# Editing a nanobody against ribosomal protein bS6

An arginine sits on one strand of bS6, offering a positive charge right beside the greasy side chain of a leucine. Together with a nearby helix and loops, this pair makes up the site our nanobody faces. The target is the small ribosomal subunit protein bS6 from Leptospira interrogans serogroup Icterohaemorrhagiae serovar Lai. All structures and binding effects here come from computation, not experiment.

Target: MRNYELTTITRVSSREVAKSEIQETLKKHSVSVTAEEDWGQRKLWHPIKHEEQGIFHHYKCSADPNAIEKVEKEFLINQNILRSMVVRLHG

Starting nanobody: QVQLQESGGGLVQPGGSLRLSCAASGSGIFIEKMGWYRQAPGKQRELVAAISYSGVTYYADSVKGRFTISRDNAKNTVYLQMNSLKPEDTAVYYCTALDLNSLEYYWGQGTQVTVSS

The predicted pose of the binder on its target:
Amino acid sequence: MRNYELTTITRVSSREVAKSEIQETLKKHSVSVTAEEDWGQRKLWHPIKHEEQGIFHHYKCSADPNAIEKVEKEFLINQNILRSMVVRLHG
Amino acid sequence: QVQLQESGGGLVQPGGSLRLSCAASGSGIFIEKMGWYRQAPGKQRELVAAISYSGVTYYADSVKGRFTISRDNAKNTVYLQMNSLKPEDTAVYYCTALDLNSLEYYWGQGTQVTVSS
């Protein structure tokens, strides 16, 4: 088991569906969510100079590294999840 | 917006290999996800492989171990190396890309792959 921070960017128009799909995927792969924050609608990061916005969700979680890999692959193919970013926390 | 240019399709015998390429172009683009779908006559389009900007990959079970997806982030280009090709791999292959600047998925026009003796 390792500690991770997971940040997802999802479409505004499908935020509720995407949130549900994220939570289902985490549960499916036995990822233990220790904190969850809805960071809401935000501008996507410059320097792309992007004016469109996405919905940011942040999770602190504990999981086996193999489970995180499976989650990343499922998020990759989910069209409601624009981007996912995982950072492993060091002790 | 984003234009996708596919290449590398063709006719090959069973057991042969092909390498597909797809370049994304456009002003002010950031291509987060790229991938390949295929559609055989009379069948629904199916996801074959996908790759993220950071290098996370996905493969359909039917192609695992035979196909390899890779990308060149500097060129916004995705590749699909197809080895040990089978007649059931015959399809039109479509490149896809998600641009974070527009938040839209884009599709190529498709390239024909035919595996036949």

Numbering runs sequentially along each chain, with no antibody scheme. In the starting model, the binder's CDR1 reaches that arginine, target R83, and CDR2 lies along the helix bearing target E72 to I77. CDR3 covers the leucine, target L82, and the surrounding loops.

Edits are always to the binder. Each variant is compared with the template, the best design so far, and its edits carry forward only if it becomes the new template.

## L98->W/E104->R

Would L98->W/E104->R help or hurt the interaction with the target?

Prediction: Hurt, badly. In CDR3, binder L98 rests against target L82, while E104 only grazes target R11. The variant cannot be placed with confidence. Tryptophan may crowd L82, or the new arginine may repel R11. The starting design remains the template.

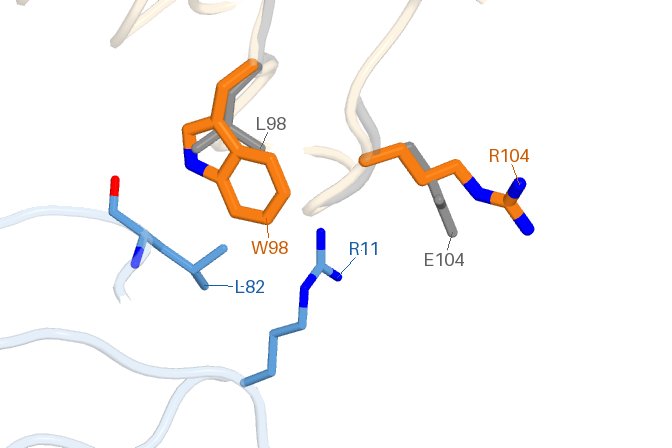
L98->W/E104->R laid onto the template's pose near target R11 and L82, with old side chains gray, new ones orange and target residues blue. In every panel, a dashed line is a polar contact in that particular model; a bond that most other predictions lack is treated as absent in the text.

## N101->G/S102->T

Does binding get worse or better with N101->G/S102->T?

Prediction: Better, most likely. Binder N101 in CDR3 lies against target I48 and H50, hydrogen bonding to the histidine. Glycine gives that up and merely brushes target H46 and E52. Position 102 skims E52 before and after, and binder L100 loses its packing on target L82.

The contacts don't explain the gain, though glycine may let the loop bend more comfortably. This variant becomes the template.

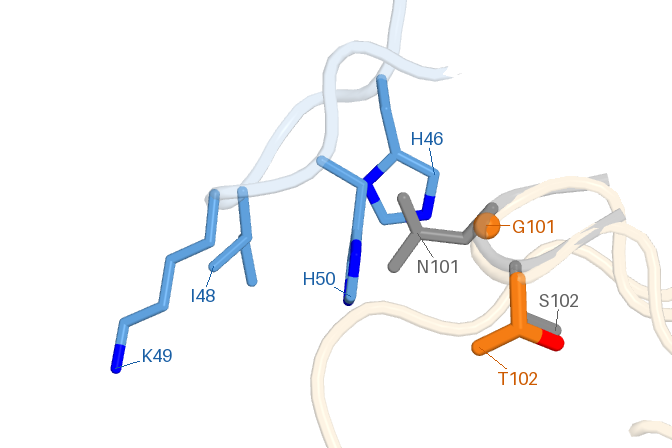
N101->G/S102->T beside target H46, I48, K49 and H50.

## F30->D/S52->N/L103->I

Is binding lost with F30->D/S52->N/L103->I?

Prediction: No, it's gained. In CDR1, F30 leans on target R83, whereas D30 forms a salt bridge with it and packs against target H46. In CDR2, N52 sits more snugly on target L76 than serine does. In CDR3, I103 keeps leucine's backbone hydrogen bond to target R11 and its packing on target L44, E52 and L82.

The charge pairing is a plausible contributor, but no edit is tested alone. All three enter the template.

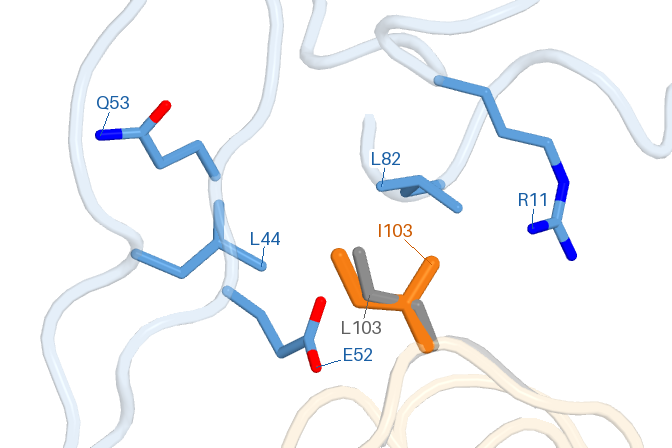
L103->I among target R11, L44, E52, Q53 and L82.

## S27->F/I31->L

What happens to binding when the nanobody carries S27->F/I31->L?

Prediction: Binding probably improves. Neither CDR1 position starts with a lasting contact, and L31 still has none. F27, however, lays its ring on target I48 and makes a backbone hydrogen bond to target K49. Covering a hydrophobic loop residue may outweigh the loss of binder N52's packing on target L76. This is the new template.

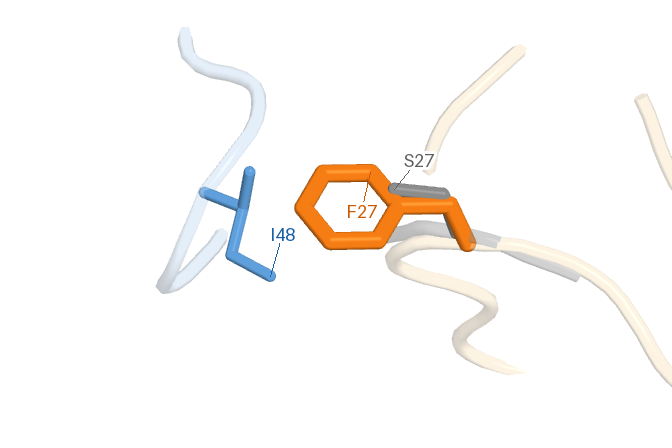
S27->F next to target I48.

## D30->W/L98->A

Would D30->W/L98->A help or hurt the interaction?

Prediction: Hurt, by a wide margin. In this template, binder D30 packs against target H46, though its salt bridge no longer shows, and L98 covers target L82. No reliable pose emerges for the variant. Alanine may be too short to reach L82, or tryptophan too bulky beside H46. The template stands.

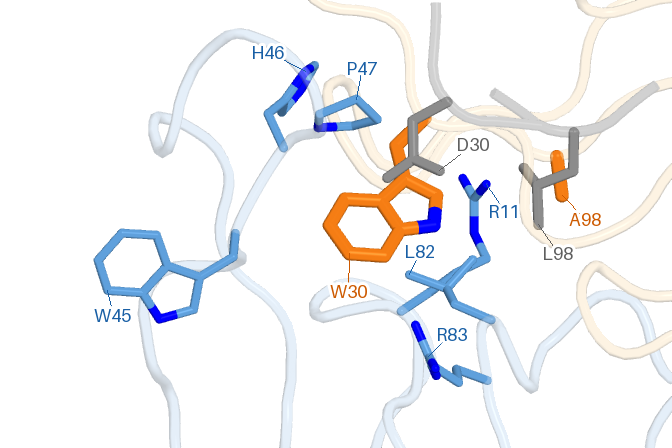
D30->W/L98->A near target H46, L82 and R83.

## F27->I/I103->W

Is binding worse or better with F27->I/I103->W?

Prediction: Much worse, most likely. I27 loses phenylalanine's hold on target I48 and K49, and binder G28 and D30 both let go of target H46. W103 adds packing on target I9 and L44 but forfeits the backbone hydrogen bond to target R11. Binder L100 gains contact with target R83.

The extra packing apparently cannot repay a loosened CDR1 and the missing bond. Both edits are dropped.

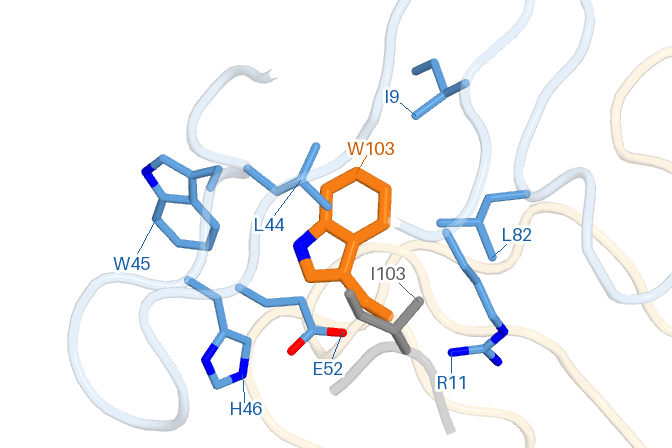
I103->W among target I9, R11, L44, E52 and L82.

## G101->N/T102->S

Is binding lost with G101->N/T102->S?

Prediction: Yes, binding declines. Restoring the original CDR3 pair turns glycine's glancing contacts into packing on target H46 and K49, plus a hydrogen bond to H46. S102 still brushes target E52 but no longer K49.

Meanwhile binder D30 loses its packing on H46, so asparagine may be taking that contact at CDR1's expense. The template keeps G101 and T102.

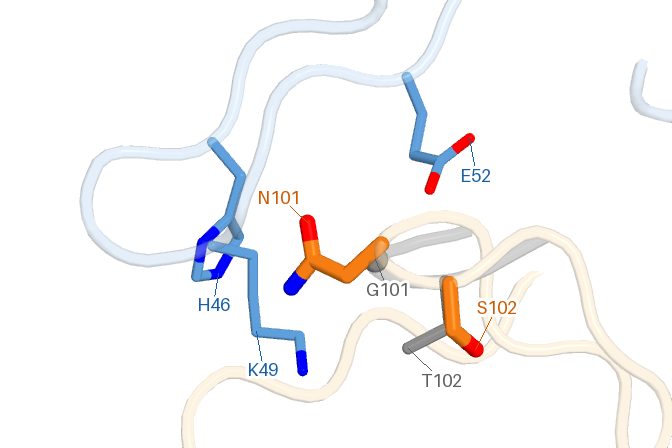
G101->N/T102->S beside target H46, K49 and E52.

## G101->N/I103->F

What happens to binding with G101->N/I103->F?

Prediction: Binding probably deteriorates. F103 retains the backbone bond to target R11 and extends its packing from target E52 and L82 to L44, Q53 and G54. Binder L100 regains L82.

Once again, N101 hydrogen bonds to target H46 while binder D30 loses touch with it. That repeat casts suspicion on asparagine without clearing phenylalanine. The template is unchanged.

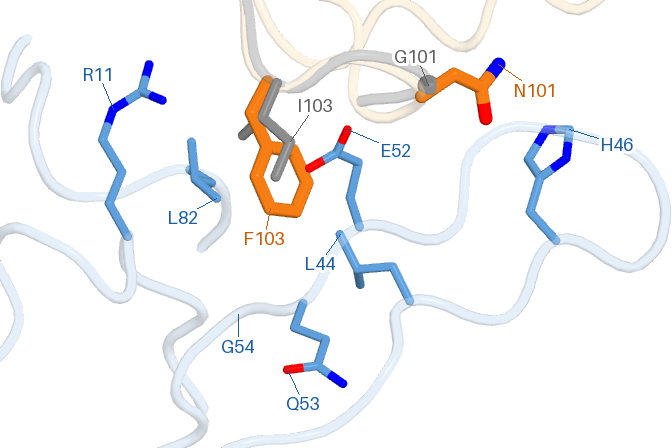
G101->N/I103->F with target R11, L44, H46, E52, Q53, G54 and L82.

## G28->N/K33->R/L100->R

Would G28->N/K33->R/L100->R help or hurt?

Prediction: Hurt, severely. Binder K33 in CDR1 hydrogen bonds to the backbone of target F75, L76, N78 and I81, where the helix ends. G28 bonds through its backbone to target H46, and L100 in CDR3 lightly touches target R83 and its surroundings.

The variant has no trustworthy pose. Arginine's broad, flat tip may not fit where lysine's compact one does, though either other edit could be responsible. None is kept.

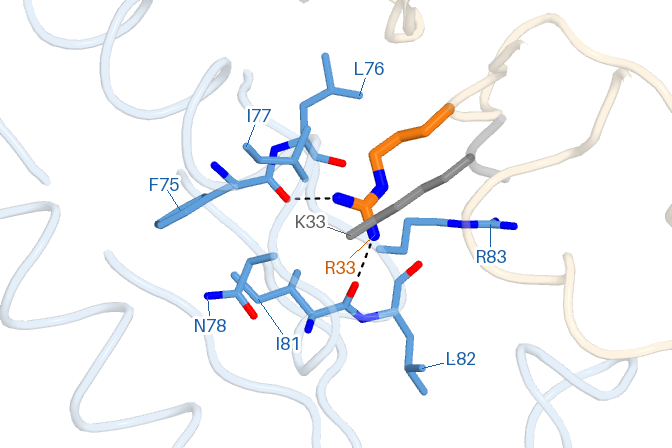
K33->R beside target F75, L76, N78 and I81.

## I29->L/E32->M/L98->F

Does binding get worse or better with I29->L/E32->M/L98->F?

Prediction: Far worse, most likely. Binder I29 hardly meets target H46, but E32 in CDR1 forms a salt bridge with target R83, which neutral methionine cannot do. Phenylalanine also puts a rigid ring where L98 meets target L82. Either could matter, but the variant's placement is too uncertain to tell. The template stays.

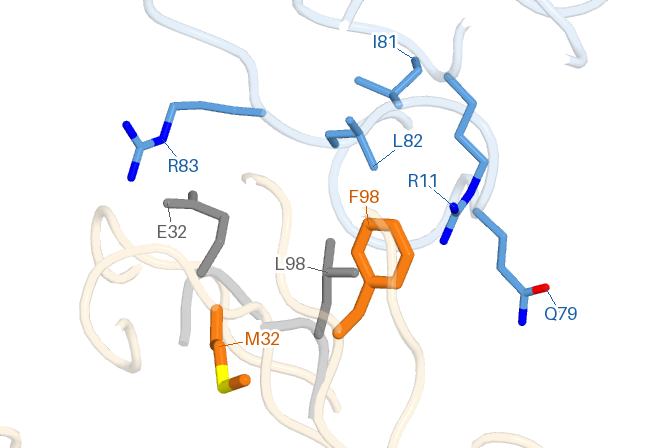
L98->F/E32->M laid onto the template's pose near target L82 and R83.

## N52->F/V56->E

Is binding lost with N52->F/V56->E?

Prediction: Yes, it declines sharply. In CDR2, N52 just grazes target L76, and V56 nestles against target E72 and K73. The variant finds no convincing position. Glutamate could in principle pair with K73, but it may instead be repelled by E72, and phenylalanine may crowd the helix. Neither edit carries forward.

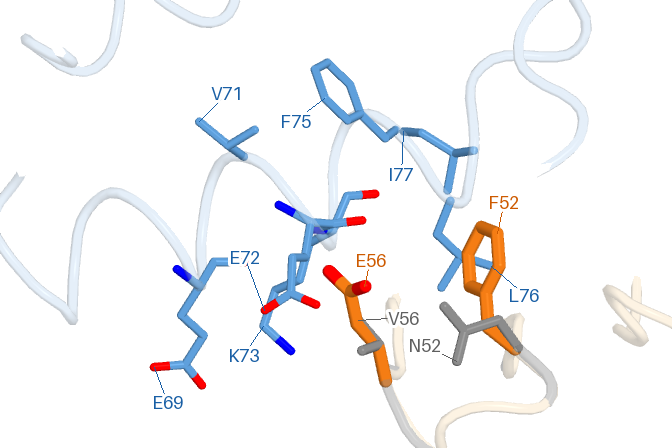
V56->E/N52->F laid onto the template's pose near target E72, K73 and L76.

## D30->I/Y58->R/I103->Y

What happens to binding with D30->I/Y58->R/I103->Y?

Prediction: Binding probably deteriorates a great deal. In the template, binder D30 meets target H46, Y58 in CDR2 covers target I77, and I103 contacts target R11, E52 and L82.

No dependable pose remains. Arginine may be a poor cover for hydrophobic I77, and tyrosine may be too large at 103, but the effects cannot be separated. The template holds.

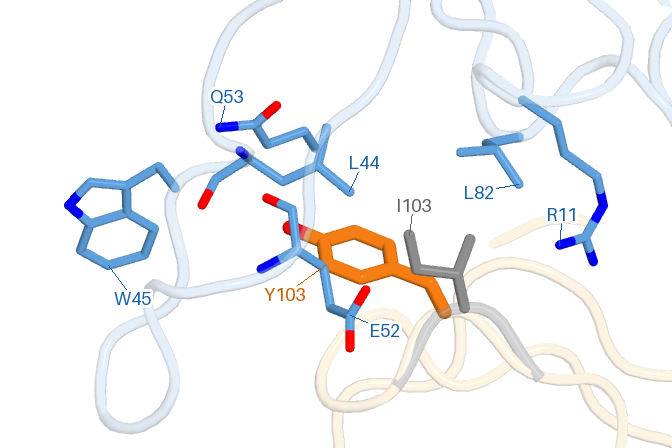
I103->Y laid onto the template's pose near target R11, L44, E52 and L82.

## N52->V/L98->Y

Would N52->V/L98->Y help or hurt the interaction?

Prediction: Hurt, heavily. The variant cannot be positioned reliably. Binder N52 has only a faint contact with target L76 to lose, so suspicion falls more on replacing L98 against target L82. As with tryptophan and phenylalanine, a ring may not fit there. Both edits are discarded.

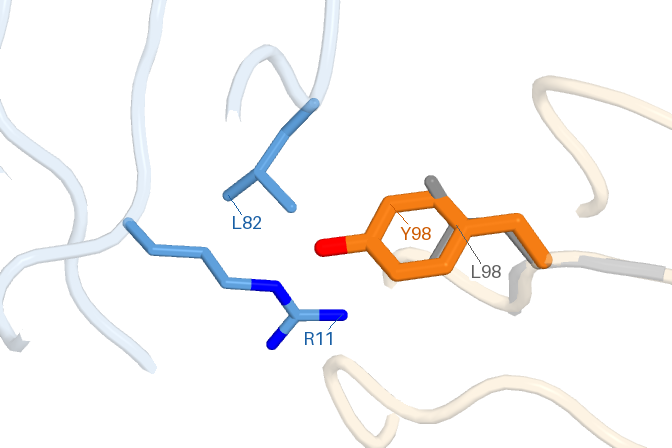
L98->Y laid onto the template's pose near target R11 and L82.

## E32->K/V56->T

Is binding worse or better with E32->K/V56->T?

Prediction: Much worse, most likely. Lysine puts a positive charge where binder E32 pairs with target R83. Threonine keeps valine's shape against target E72 and K73 but adds a hydroxyl. Charge repulsion seems the likelier cause, although the variant yields no credible pose to check. The template is retained.

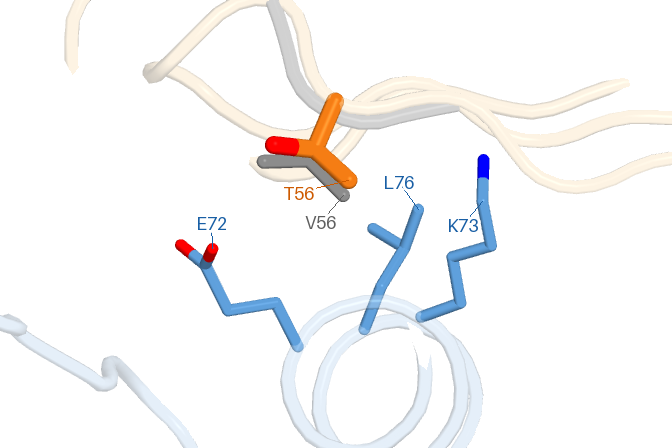
V56->T laid onto the template's pose near target E72, K73 and L76.

## T57->V/L98->Q/G101->P

Is binding lost with T57->V/L98->Q/G101->P?

Prediction: Yes, it falls steeply. V57 in CDR2 preserves the backbone hydrogen bond to target K73, but polar Q98 only skims target L82 and R11. P101 presses on target H46, which binder D30 leaves.

Binder D30 and D99 gain salt bridges to target R83 and K49 respectively, and L100 picks up L82. Yet binder K33 loses its bond to target F75, and I103 its bond to R11. Weaker packing at 98 or a proline-stiffened loop may unsettle those anchors. The template stays.

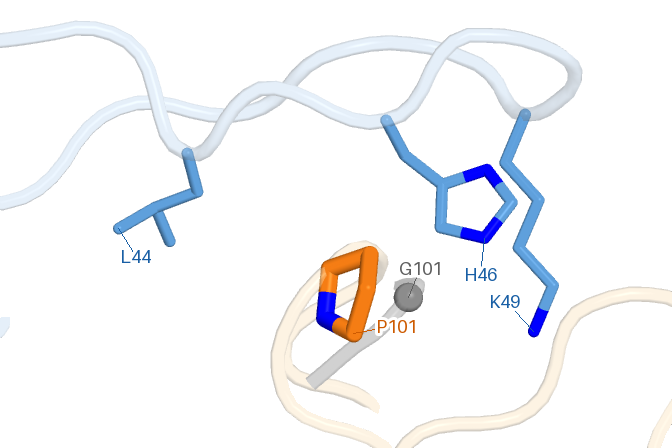
G101->P beside target L44, H46 and K49.

## F27->Q/G28->D

What happens to binding with F27->Q/G28->D?

Prediction: Binding probably deteriorates. Q27 makes no lasting contact where F27 engages target I48 and K49. D28 loses glycine's backbone bond to target H46 and only brushes I48. Polar side chains seem a poor match for that isoleucine, and the turn may rely on glycine's flexibility. The edits are left behind.

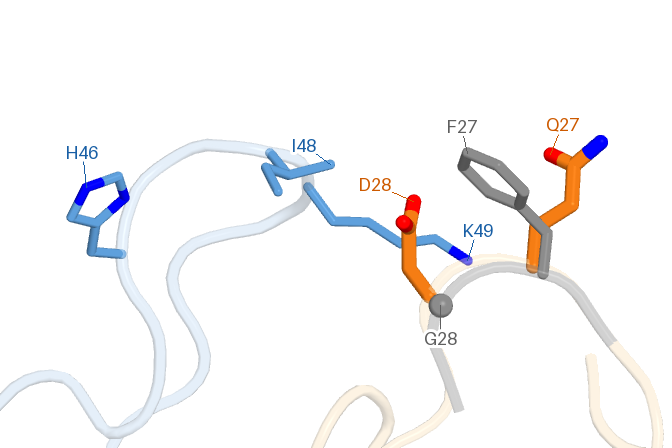
G28->D/F27->Q beside target H46, I48 and K49.

## The resulting nanobody

The best design overall carries S27->F/F30->D/I31->L/S52->N/N101->G/S102->T/L103->I. It is predicted to bind far better than the start, and its modelled interface is confident.

Final nanobody: QVQLQESGGGLVQPGGSLRLSCAASGFGIDLEKMGWYRQAPGKQRELVAAINYSGVTYYADSVKGRFTISRDNAKNTVYLQMNSLKPEDTAVYYCTALDLGTIEYYWGQGTQVTVSS

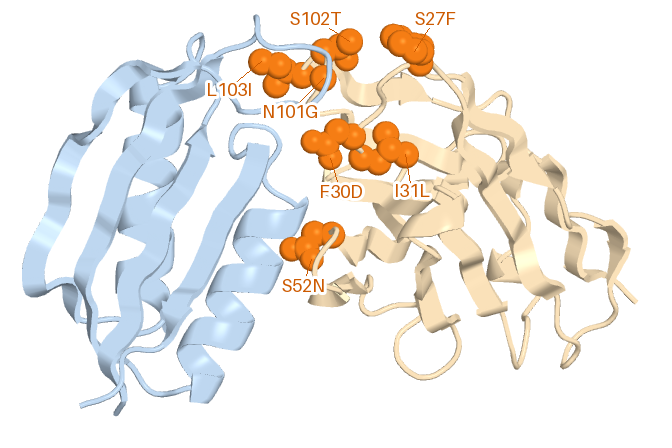
The whole final complex, with the target pale blue, the binder pale orange and side chains that differ from the start as orange spheres.

## What bS6 wants from a binder

Because edits always come in groups, these position-by-position preferences are inferences.

In CDR1, the predictions favor an acidic E32 opposite target R83 and a lysine at 33 to bond with the backbone at the helix's end. They also favor aromatic F27 on target I48, with G28 and D30 against target H46.

Along the helix, the preferred design keeps small nonpolar A50 and V56 against target L76, E72 and K73, with T57's backbone bonded to K73. Binder Y58 and framework L47 give target I77 a hydrophobic cover.

In CDR3, the predictions favor medium-sized aliphatic side chains around target L82: leucine at 98, and isoleucine at 103 with its backbone bonded to target R11. Glycine is preferred at 101, alongside T102, while Y105 rests on target Q79.

They argue against rings at 98 or 103, a tiny or polar residue at 98, losing the negative charge at 32, and side chains at 101 that compete for target H46. Extra contacts are no predicted bargain when they come with the loss of existing anchors.